Designing a helical minibinder against a DtxR-type helix-turn-helix domain

The target is an HTH dtxR-type domain-containing protein from the Terrabacteria group. The binder is a 63-residue helical minibinder. Every structure and every outcome below is the product of calculation; nothing here was measured at the bench.

Target sequence: MTETVASLSENVQMYLVAIARSREGNQPVPLSQLAEEFSISSSAVNEMCRKLEKEGYLTYQPYKGVLLTPRGEEKAYYILRRHRLWEVFLVEKLNYNYEDAHGTACQLEHSTSRALADHLAIFLGHPKVNPQGAPIPSGKQRRPF

Starting binder sequence: MTKEERKIFLKLMKIVLEVDPELLKKLGFSDEDIEQLKRMYNEGYTVEELREFMKEVYKKNKQ

This is the structural model for those sequences.
Amino acid sequence: MTETVASLSENVQMYLVAIARSREGNQPVPLSQLAEEFSISSSAVNEMCRKLEKEGYLTYQPYKGVLLTPRGEEKAYYILRRHRLWEVFLVEKLNYNYEDAHGTACQLEHSTSRALADHLAIFLGHPKVNPQGAPIPSGKQRRPF
Amino acid sequence: MTKEERKIFLKLMKIVLEVDPELLKKLGFSDEDIEQLKRMYNEGYTVEELREFMKEVYKKNKQ
């Protein structure tokens, strides 16, 4: 796998994860909120969100913001779960510092099958949070819409 | 660590060593480190010994 492909996936991951974390139930996430979180212009956020809509990851709600599609949500929770399970494993079982665990988890998440993630969760005792207190998605939810 | 937890760790190691050895390379394991871990697993080293080896690889790579 090339680093260029991974970099593109990281931007997609960043937006999808941010939208998934920021929403309250099915409420749209305002573009201004994403712009503030990423410290970039609203026009840059809008440009990326248009790309993500074209690729089927989100939809615009006029004057309110964006919602993940089922495809977008599935990808966001798939990524978050594997990422955060690896962080727990690396910190608690292999004594990684958090920064190294986070960076390594970014590299591992794309290679982690559902079966491997499930075994990891079982071994760790089904942790609810990563080492920083961030919630770990359950893995039962594929298509909440 | 309970008996059940040790069994699950060993199953995890089997999956990684046999199906996804590329994950170990992303953890910083050299080909020699992977072969050593594989040998330790097959020779019945304890879960604690396997974990200690993996920790040593991380420490080595940090230095």

Consider the chemical problem first. The site on the target is built mostly from helices, and much of it is greasy: Trp86, Phe89, Leu90, Leu94, Leu108, Leu116, Leu120, Ile122 and Phe123. Polar and charged groups interrupt this surface, among them Asp100, Gln107, Ser111 and His119, while a loop at Asn95, Tyr96 and Asn97 adds more. A binder must therefore cover hydrophobic ground and also satisfy polar neighbors.

In the modelled starting complex, three binder helices share this work. On helix 1, Ile8, Phe9 and Leu12 lie against the greasy surface, and Ile15 touches target His119. On helix 2, Leu23 meets target Leu108 and Ser111, and Lys26 bonds with Gln107 and Ser111. On helix 4, Met54 and Lys55 cover target Leu94, Tyr58 reaches the Asn95 to Asn97 loop and Asp100, and Lys62 forms a salt bridge with Asp100. This design is the first current lead.

Trial 1. The change is Y58L, on helix 4. Carrying Y58L, the binder is predicted to attach to the target less firmly, so the current lead stays. Tyr58 packs against target Asn95, Tyr96 and Asp100, and its side chain hydrogen-bonds to Asp100 and to the backbone of Asn97. The model finds no reliable placement for the Leu58 variant, so its new contacts are unknown. A likely reason for the loss is that leucine has no polar group with which to replace those hydrogen bonds.

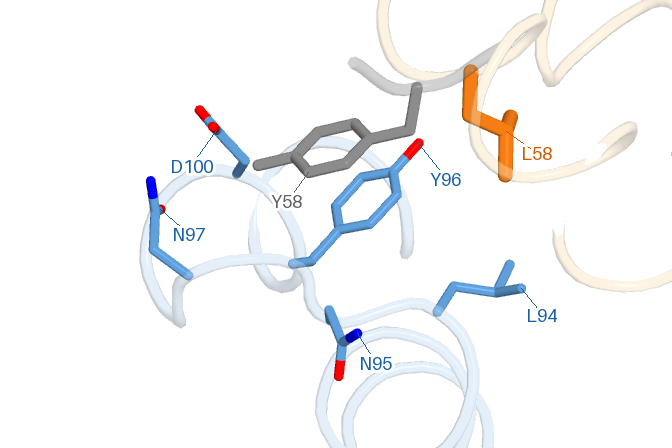
Close-up of Y58L, with the old side chain in gray, the new one in orange and target residues Leu94, Asn95, Tyr96, Asn97 and Asp100 in blue. Here and below, any dashes link polar atoms that lie close in one sampled model; the text goes by what most predictions agree on, which may be fewer bonds.

Trial 2. The changes are L23K/Y58L, on helices 2 and 4. The predicted affinity conferred by L23K/Y58L trails that of the current lead, which is kept. Leu23 rests on target Leu108 and Ser111, while Tyr58 holds the polar contacts just described. Neither new side chain can be placed with confidence. Lysine puts a charge where a greasy side chain met Leu108, which may be costly, but the pair was tested together and the loss cannot be divided between them.

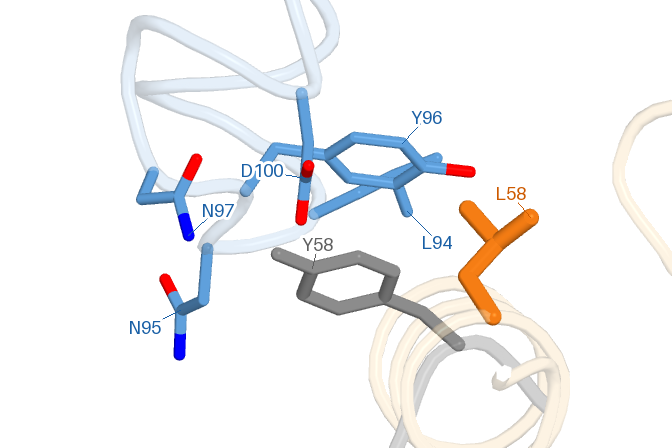
Close-up of Y58L from the double change, laid onto the earlier design's pose, with target residues Leu94, Asn95, Tyr96, Asn97 and Asp100.

Trial 3. The changes are M1F/Y58V, at the starting loop and on helix 4. If M1F/Y58V is applied to the binder, predicted binding goes down, and the current lead remains. Met1 touches target Phe123, and Tyr58 serves the loop and Asp100 as before. The variant's pose is too uncertain to read contacts from. Valine, like leucine, cannot make the hydrogen bonds of tyrosine, which may explain part of the loss; the effect of Phe1 cannot be separated out.

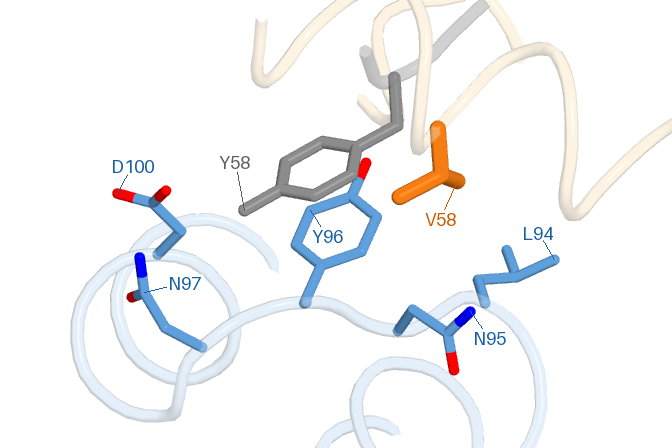
Close-up of Y58V, with target residues Leu94, Asn95, Tyr96, Asn97 and Asp100.

Trial 4. The change is V16K, on helix 1. After V16K, the binder is predicted to hold on to the target more loosely than the current lead does, so Val16 stays. Val16 makes only a glancing contact with target Leu116. Where Lys16 would go is not resolved. The plausible reason is charge: lysine brings a positive group close to a hydrophobic part of the target.

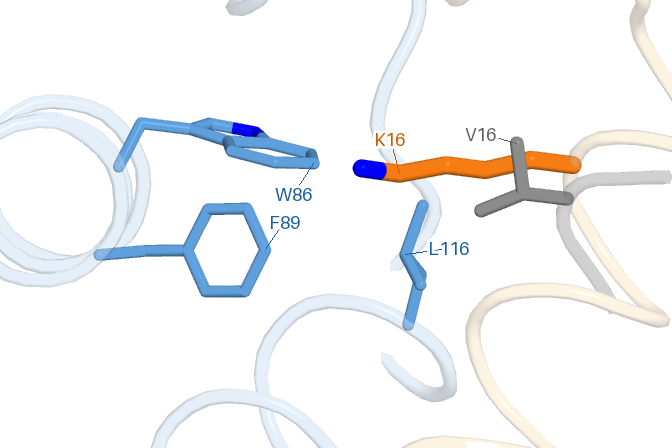
Close-up of V16K, with target residues Trp86, Phe89 and Leu116.

Trial 5. The change is L12V, on helix 1. Carrying L12V, the binder is expected to attach less firmly, and the current lead is unchanged. Leu12 packs against target Leu116 and Leu120. No trustworthy pose emerges for Val12. Valine is hydrophobic too, but smaller, so it may fill less of the space between binder and target.

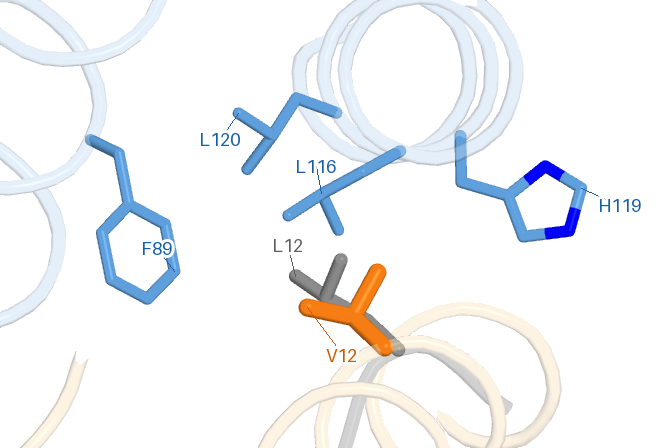
Close-up of L12V, with target residues Phe89, Leu116, His119 and Leu120.

Trial 6. The change is I15Q, on helix 1. The predicted affinity conferred by I15Q exceeds that of the current lead, so Gln15 is carried forward. Ile15 rested on target His119. Gln15 instead hydrogen-bonds to His119 and packs against target Leu116, while binder Lys11 loses its contact with His119. The gain may come from polarity: glutamine can offer the histidine a hydrogen bond, which isoleucine cannot.

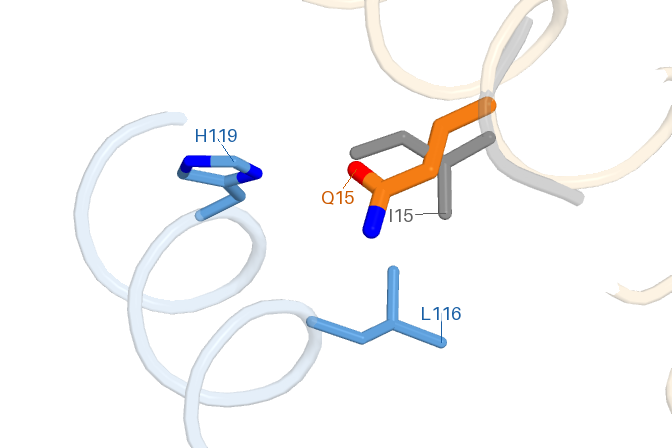
Close-up of I15Q, with target residues Leu116 and His119.

Trial 7. The change is R51S, on helix 4. If R51S is applied to the binder, binding is predicted to go down, and the lead with Gln15 stands. The side chain of Arg51 hydrogen-bonds to the backbone of target Lys93. The contacts of Ser51 cannot be read, because its pose is not dependable. Serine is polar but much shorter than arginine, so it may fail to reach the same partner.

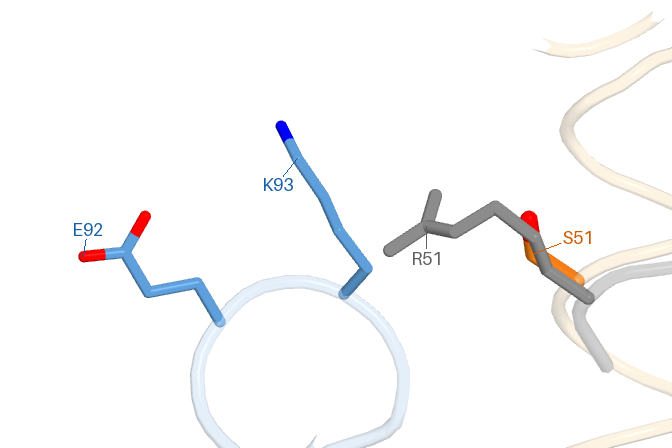
Close-up of R51S, with target residues Glu92 and Lys93.

Trial 8. The changes are F9V/Q15T, both on helix 1. After F9V/Q15T, the binder is predicted to hold on to the target far more loosely than the current lead does, and neither change is kept. Phe9 packs against target Phe89 and Phe123; Gln15 packs against Leu116 and bonds with His119. The model commits to no placement for the new pair. Both replacements are smaller, so lost coverage is a reasonable suspicion, though their separate shares are unknown.

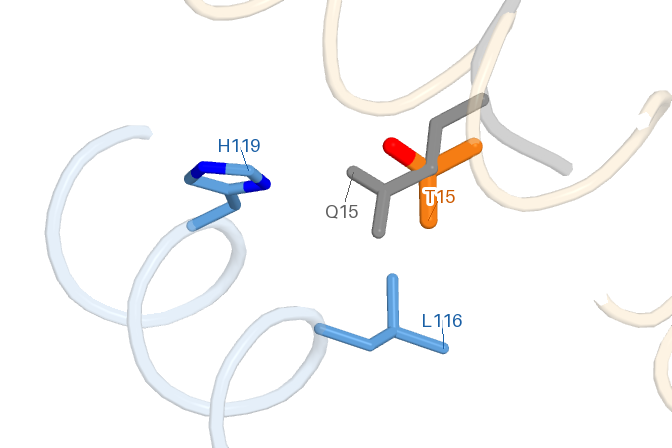
Close-up of Q15T, with target residues Leu116 and His119.

Trial 9. The change is Y58F, on helix 4. Carrying Y58F, the binder is predicted to attach far less firmly, so Tyr58 remains in the current lead. Tyr58 packs against target Tyr96 and Asp100 and hydrogen-bonds to Asp100 and to the backbone of Asn97. Phe58 has no settled pose. This is an instructive comparison, because phenylalanine keeps the aromatic ring and removes only the hydroxyl. The large loss suggests that the hydroxyl matters here.

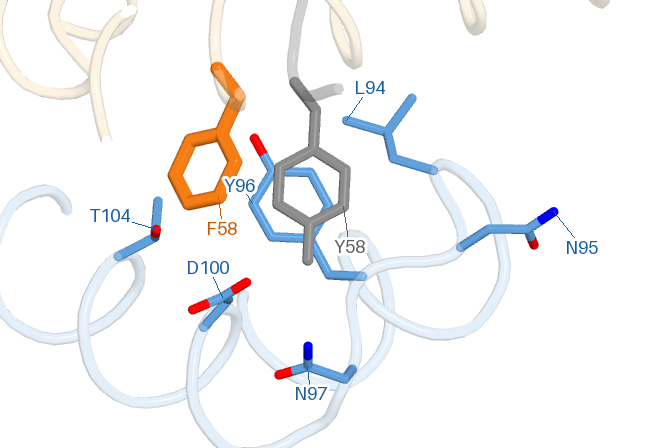
Close-up of Y58F, with target residues Leu94, Asn95, Tyr96, Asn97, Asp100 and Thr104.

Trial 10. The changes are F9M/L23F, on helices 1 and 2. The predicted affinity conferred by F9M/L23F trails that of the current lead, which is retained. Met9 keeps the contacts of Phe9 with target Phe89 and Phe123. Phe23 keeps Leu108 but exchanges Ser111 for Trp86. Elsewhere, Arg51 gains packing on Lys93, Leu12 loses Leu120, and Gln15 loses its hydrogen bond to His119. Those losses on helix 1 may account for the result, but the two changes cannot be judged separately.

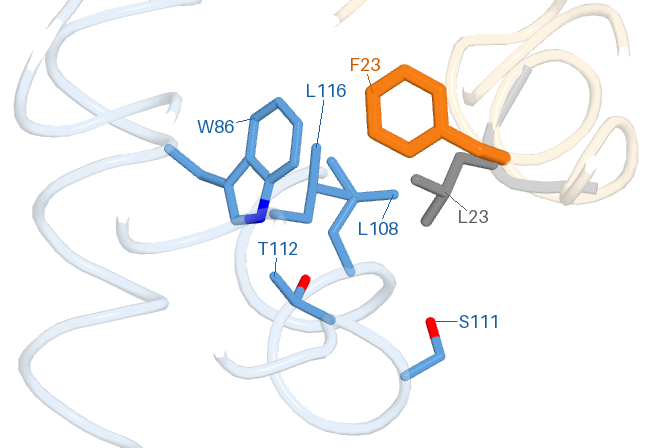
Close-up of L23F, with target residues Trp86, Leu108, Ser111, Thr112 and Leu116.

Trial 11. The change is L12E, on helix 1. If L12E is applied to the binder, predicted binding goes down by a large margin, and Leu12 stays. In the current lead, Leu12 packs against target His119, Leu120 and Phe123. The computed pose of Glu12 is unreliable. Glutamate would set a negative charge against largely hydrophobic neighbors, and that is the likely difficulty.

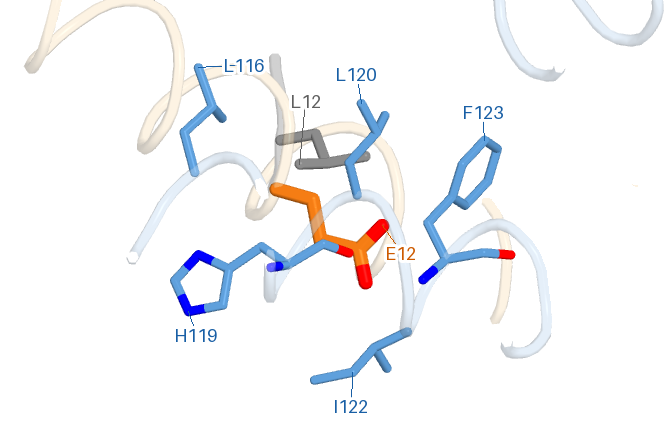
Close-up of L12E, laid onto the earlier design's pose, with target residues Leu116, His119, Leu120, Ile122 and Phe123.

Trial 12. The change is Y58N, on helix 4. After Y58N, the binder is predicted to hold on to the target about as tightly as the current lead does, and the change is not carried forward. Tyr58 has its packing and hydrogen bonds at the loop and Asp100, whereas Asn58 has no lasting contact with the target. The binder also sits in a different pose. The contacts at position 58 therefore do not explain the tie, and it is weak evidence that asparagine can do tyrosine's job.

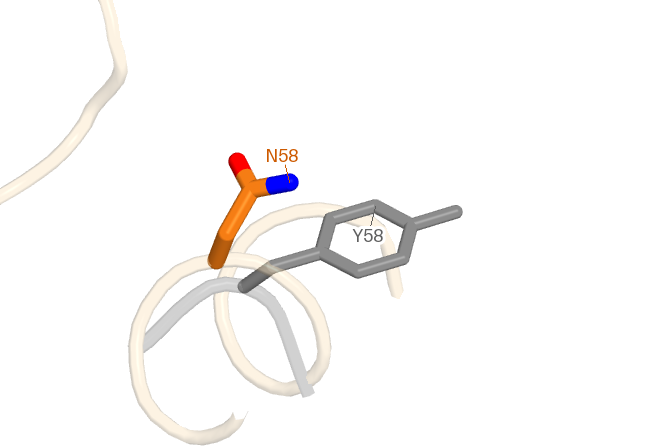
Close-up of Y58N, with the old binder laid onto the new pose and no target residue close enough to be drawn.

Trial 13. The change is Q15Y, on helix 1. Carrying Q15Y, the binder is predicted to attach less firmly, so Gln15 stays in the current lead. Tyr15 still packs against target Leu116, but its hydrogen bond goes to Ser113 instead of His119. Binder Leu12 also loses Leu120, and Leu23 loses Ser111. The bulk of tyrosine may disturb these neighbors, at a cost that its new hydrogen bond does not repay.

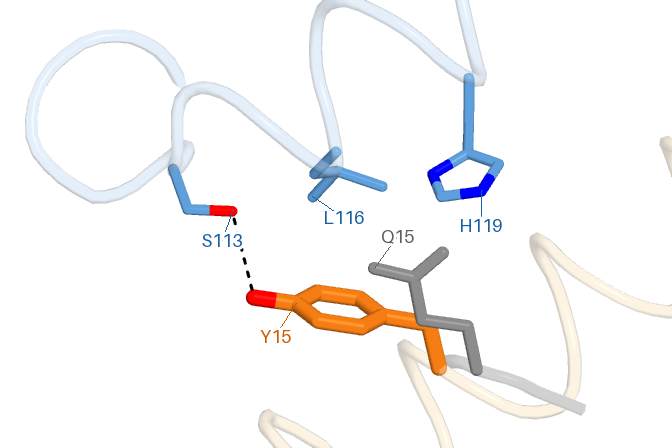
Close-up of Q15Y, with target residues Ser113, Leu116 and His119.

Trial 14. The change is L12I, on helix 1. The predicted affinity conferred by L12I far exceeds that of the current lead, and Ile12 is carried forward. Leu12 packed against target His119, Leu120 and Phe123; Ile12 keeps all three and adds Leu116. Nearby, binder Ile8 gains contact with His119. Isoleucine is as large as leucine but differently branched, so its shape may suit this patch better. The smaller valine of trial 5 suggests that branching alone is not enough.

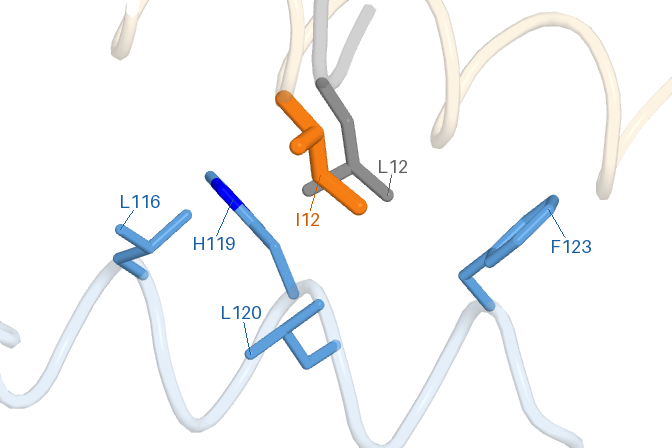
Close-up of L12I, with target residues Leu116, His119, Leu120 and Phe123.

Trial 15. The changes are V16L/L27M, on helices 1 and 2. If V16L/L27M is applied to the binder, binding is predicted to go up, and both changes join the current lead. Leu16 makes slight contact with target Trp86 as well as Leu116, where Val16 brushed only Leu116. Met27 keeps packing on Leu108, but the backbone hydrogen bond from position 27 to Tyr96 disappears, and Lys26 no longer packs on Leu108. The contacts give no clear reason for the gain, and neither change can claim it alone.

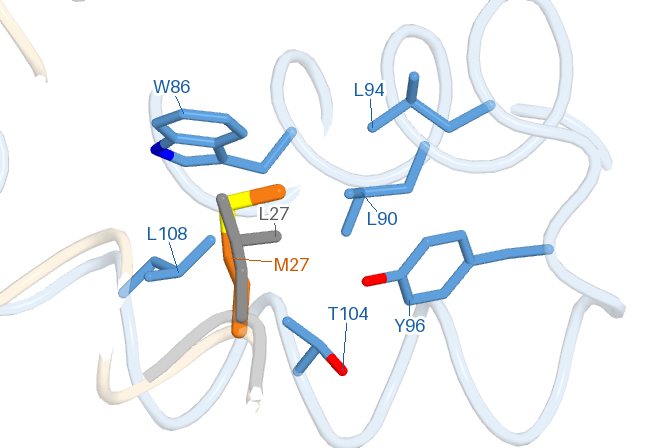
Close-up of L27M, with target residues Trp86, Leu90, Leu94, Tyr96, Thr104 and Leu108.

Trial 16. The change is I8M, on helix 1. After I8M, the binder is predicted to hold on to the target about as tightly as the current lead does, so Ile8 stays. Both side chains pack against target His119, Ile122 and Phe123. Methionine and isoleucine are both hydrophobic and similar in size, which fits the unchanged contacts and the tie.

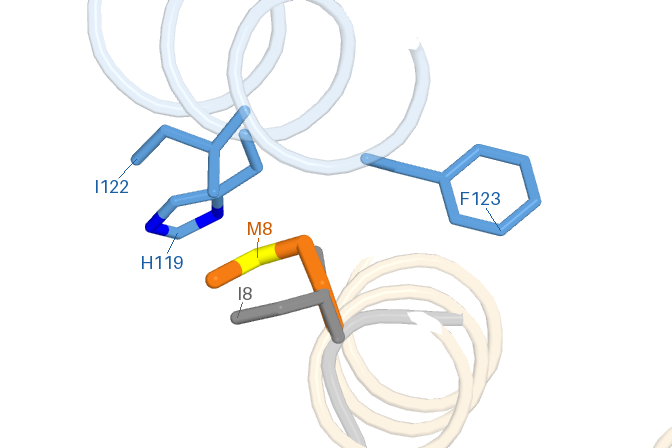
Close-up of I8M, with target residues His119, Ile122 and Phe123.

Trial 17. The change is K62E, on helix 4. Carrying K62E, the binder is predicted to attach with equal firmness, and the current lead keeps Lys62. Lys62 forms a salt bridge with target Asp100; Glu62 instead places a negative charge near that negative residue. Charge alone would lead us to expect a loss. Binder Tyr58 gains a hydrogen bond to Asn97, which may offset some of the cost, but the contacts do not settle the matter.

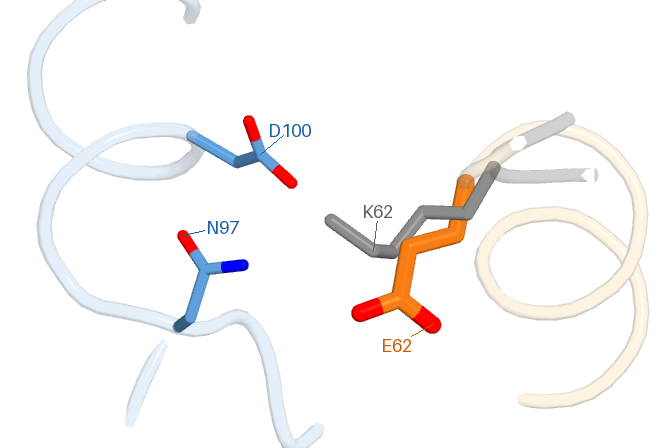
Close-up of K62E, with target residues Asn97 and Asp100.

Trial 18. The changes are K14Q/D33Q, on helices 1 and 3. The predicted affinity conferred by K14Q/D33Q equals that of the current lead, which is left as it is. Neither Lys14 nor Asp33 has a stable contact with the target, and neither glutamine acquires one. Removing two opposite charges away from the interface appears to matter little here.

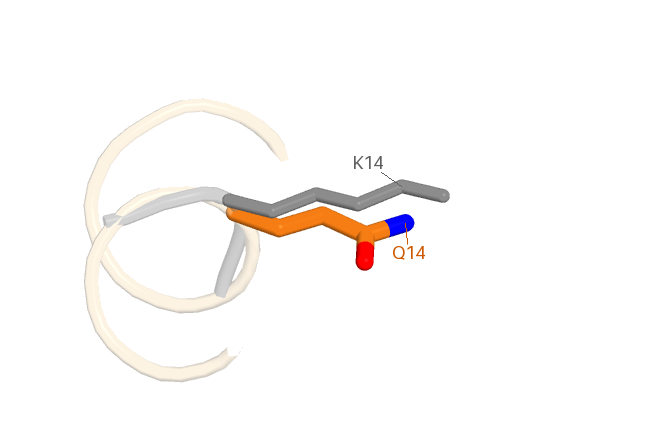
Close-up of K14Q, with no target residue close enough to be drawn.

The best design overall is the lead that emerged from trial 15. It carries I15Q, L12I, V16L and L27M, and its predicted binding is far stronger than that of the starting design.

Final binder sequence: MTKEERKIFLKIMKQLLEVDPELLKKMGFSDEDIEQLKRMYNEGYTVEELREFMKEVYKKNKQ

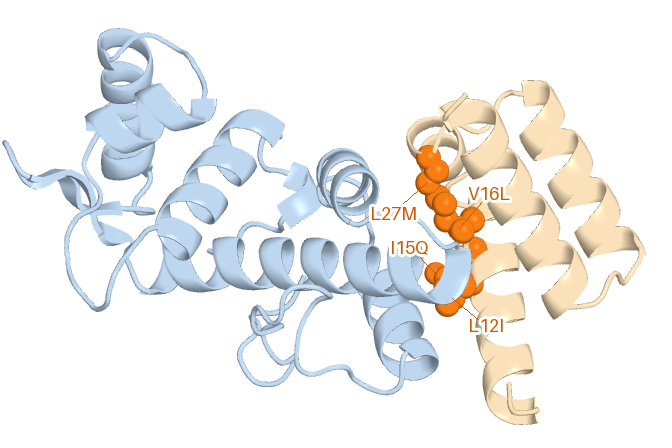
The whole final complex, with the target in pale blue, the binder in pale orange and the side chains that differ from the start as orange spheres.

What does this target want from a binder? The predictions favor a hydrophobic face on helix 1, set against target Leu116, Leu120 and Phe123. Position 12 is its most telling point: isoleucine is preferred, leucine is weaker, valine falls below leucine, and glutamate is strongly disfavored. Position 8 accepts isoleucine or methionine. Phe9 is worth keeping, although both of its replacements were tried alongside other changes. At position 16, lysine is disfavored; leucine came with a gain, but only in company with Met27.

Beside target His119, the predictions favor glutamine at position 15, a medium-sized polar side chain that packs and also hydrogen-bonds. Isoleucine and tyrosine do less well there, and threonine failed only as part of a pair. On helix 2, Leu23 is the safer choice near Leu108, again with the doubt that comes from paired changes.

On helix 4, tyrosine at 58 is favored for its ring and its hydroxyl together, facing the Asn95 to Asn97 loop and Asp100. Avoid leucine and phenylalanine there; valine also looks poor, though it was tested with Phe1. Asparagine tied only by way of a different pose. Arg51 is favored over serine for its reach to the backbone of Lys93. Lys62 suits Asp100 on grounds of charge, yet its reversal cost nothing in the prediction, so it should not be counted as essential. In general, avoid placing charge against the greasy patch or shrinking the side chains that cover it, and spend little effort on positions that never touch the target.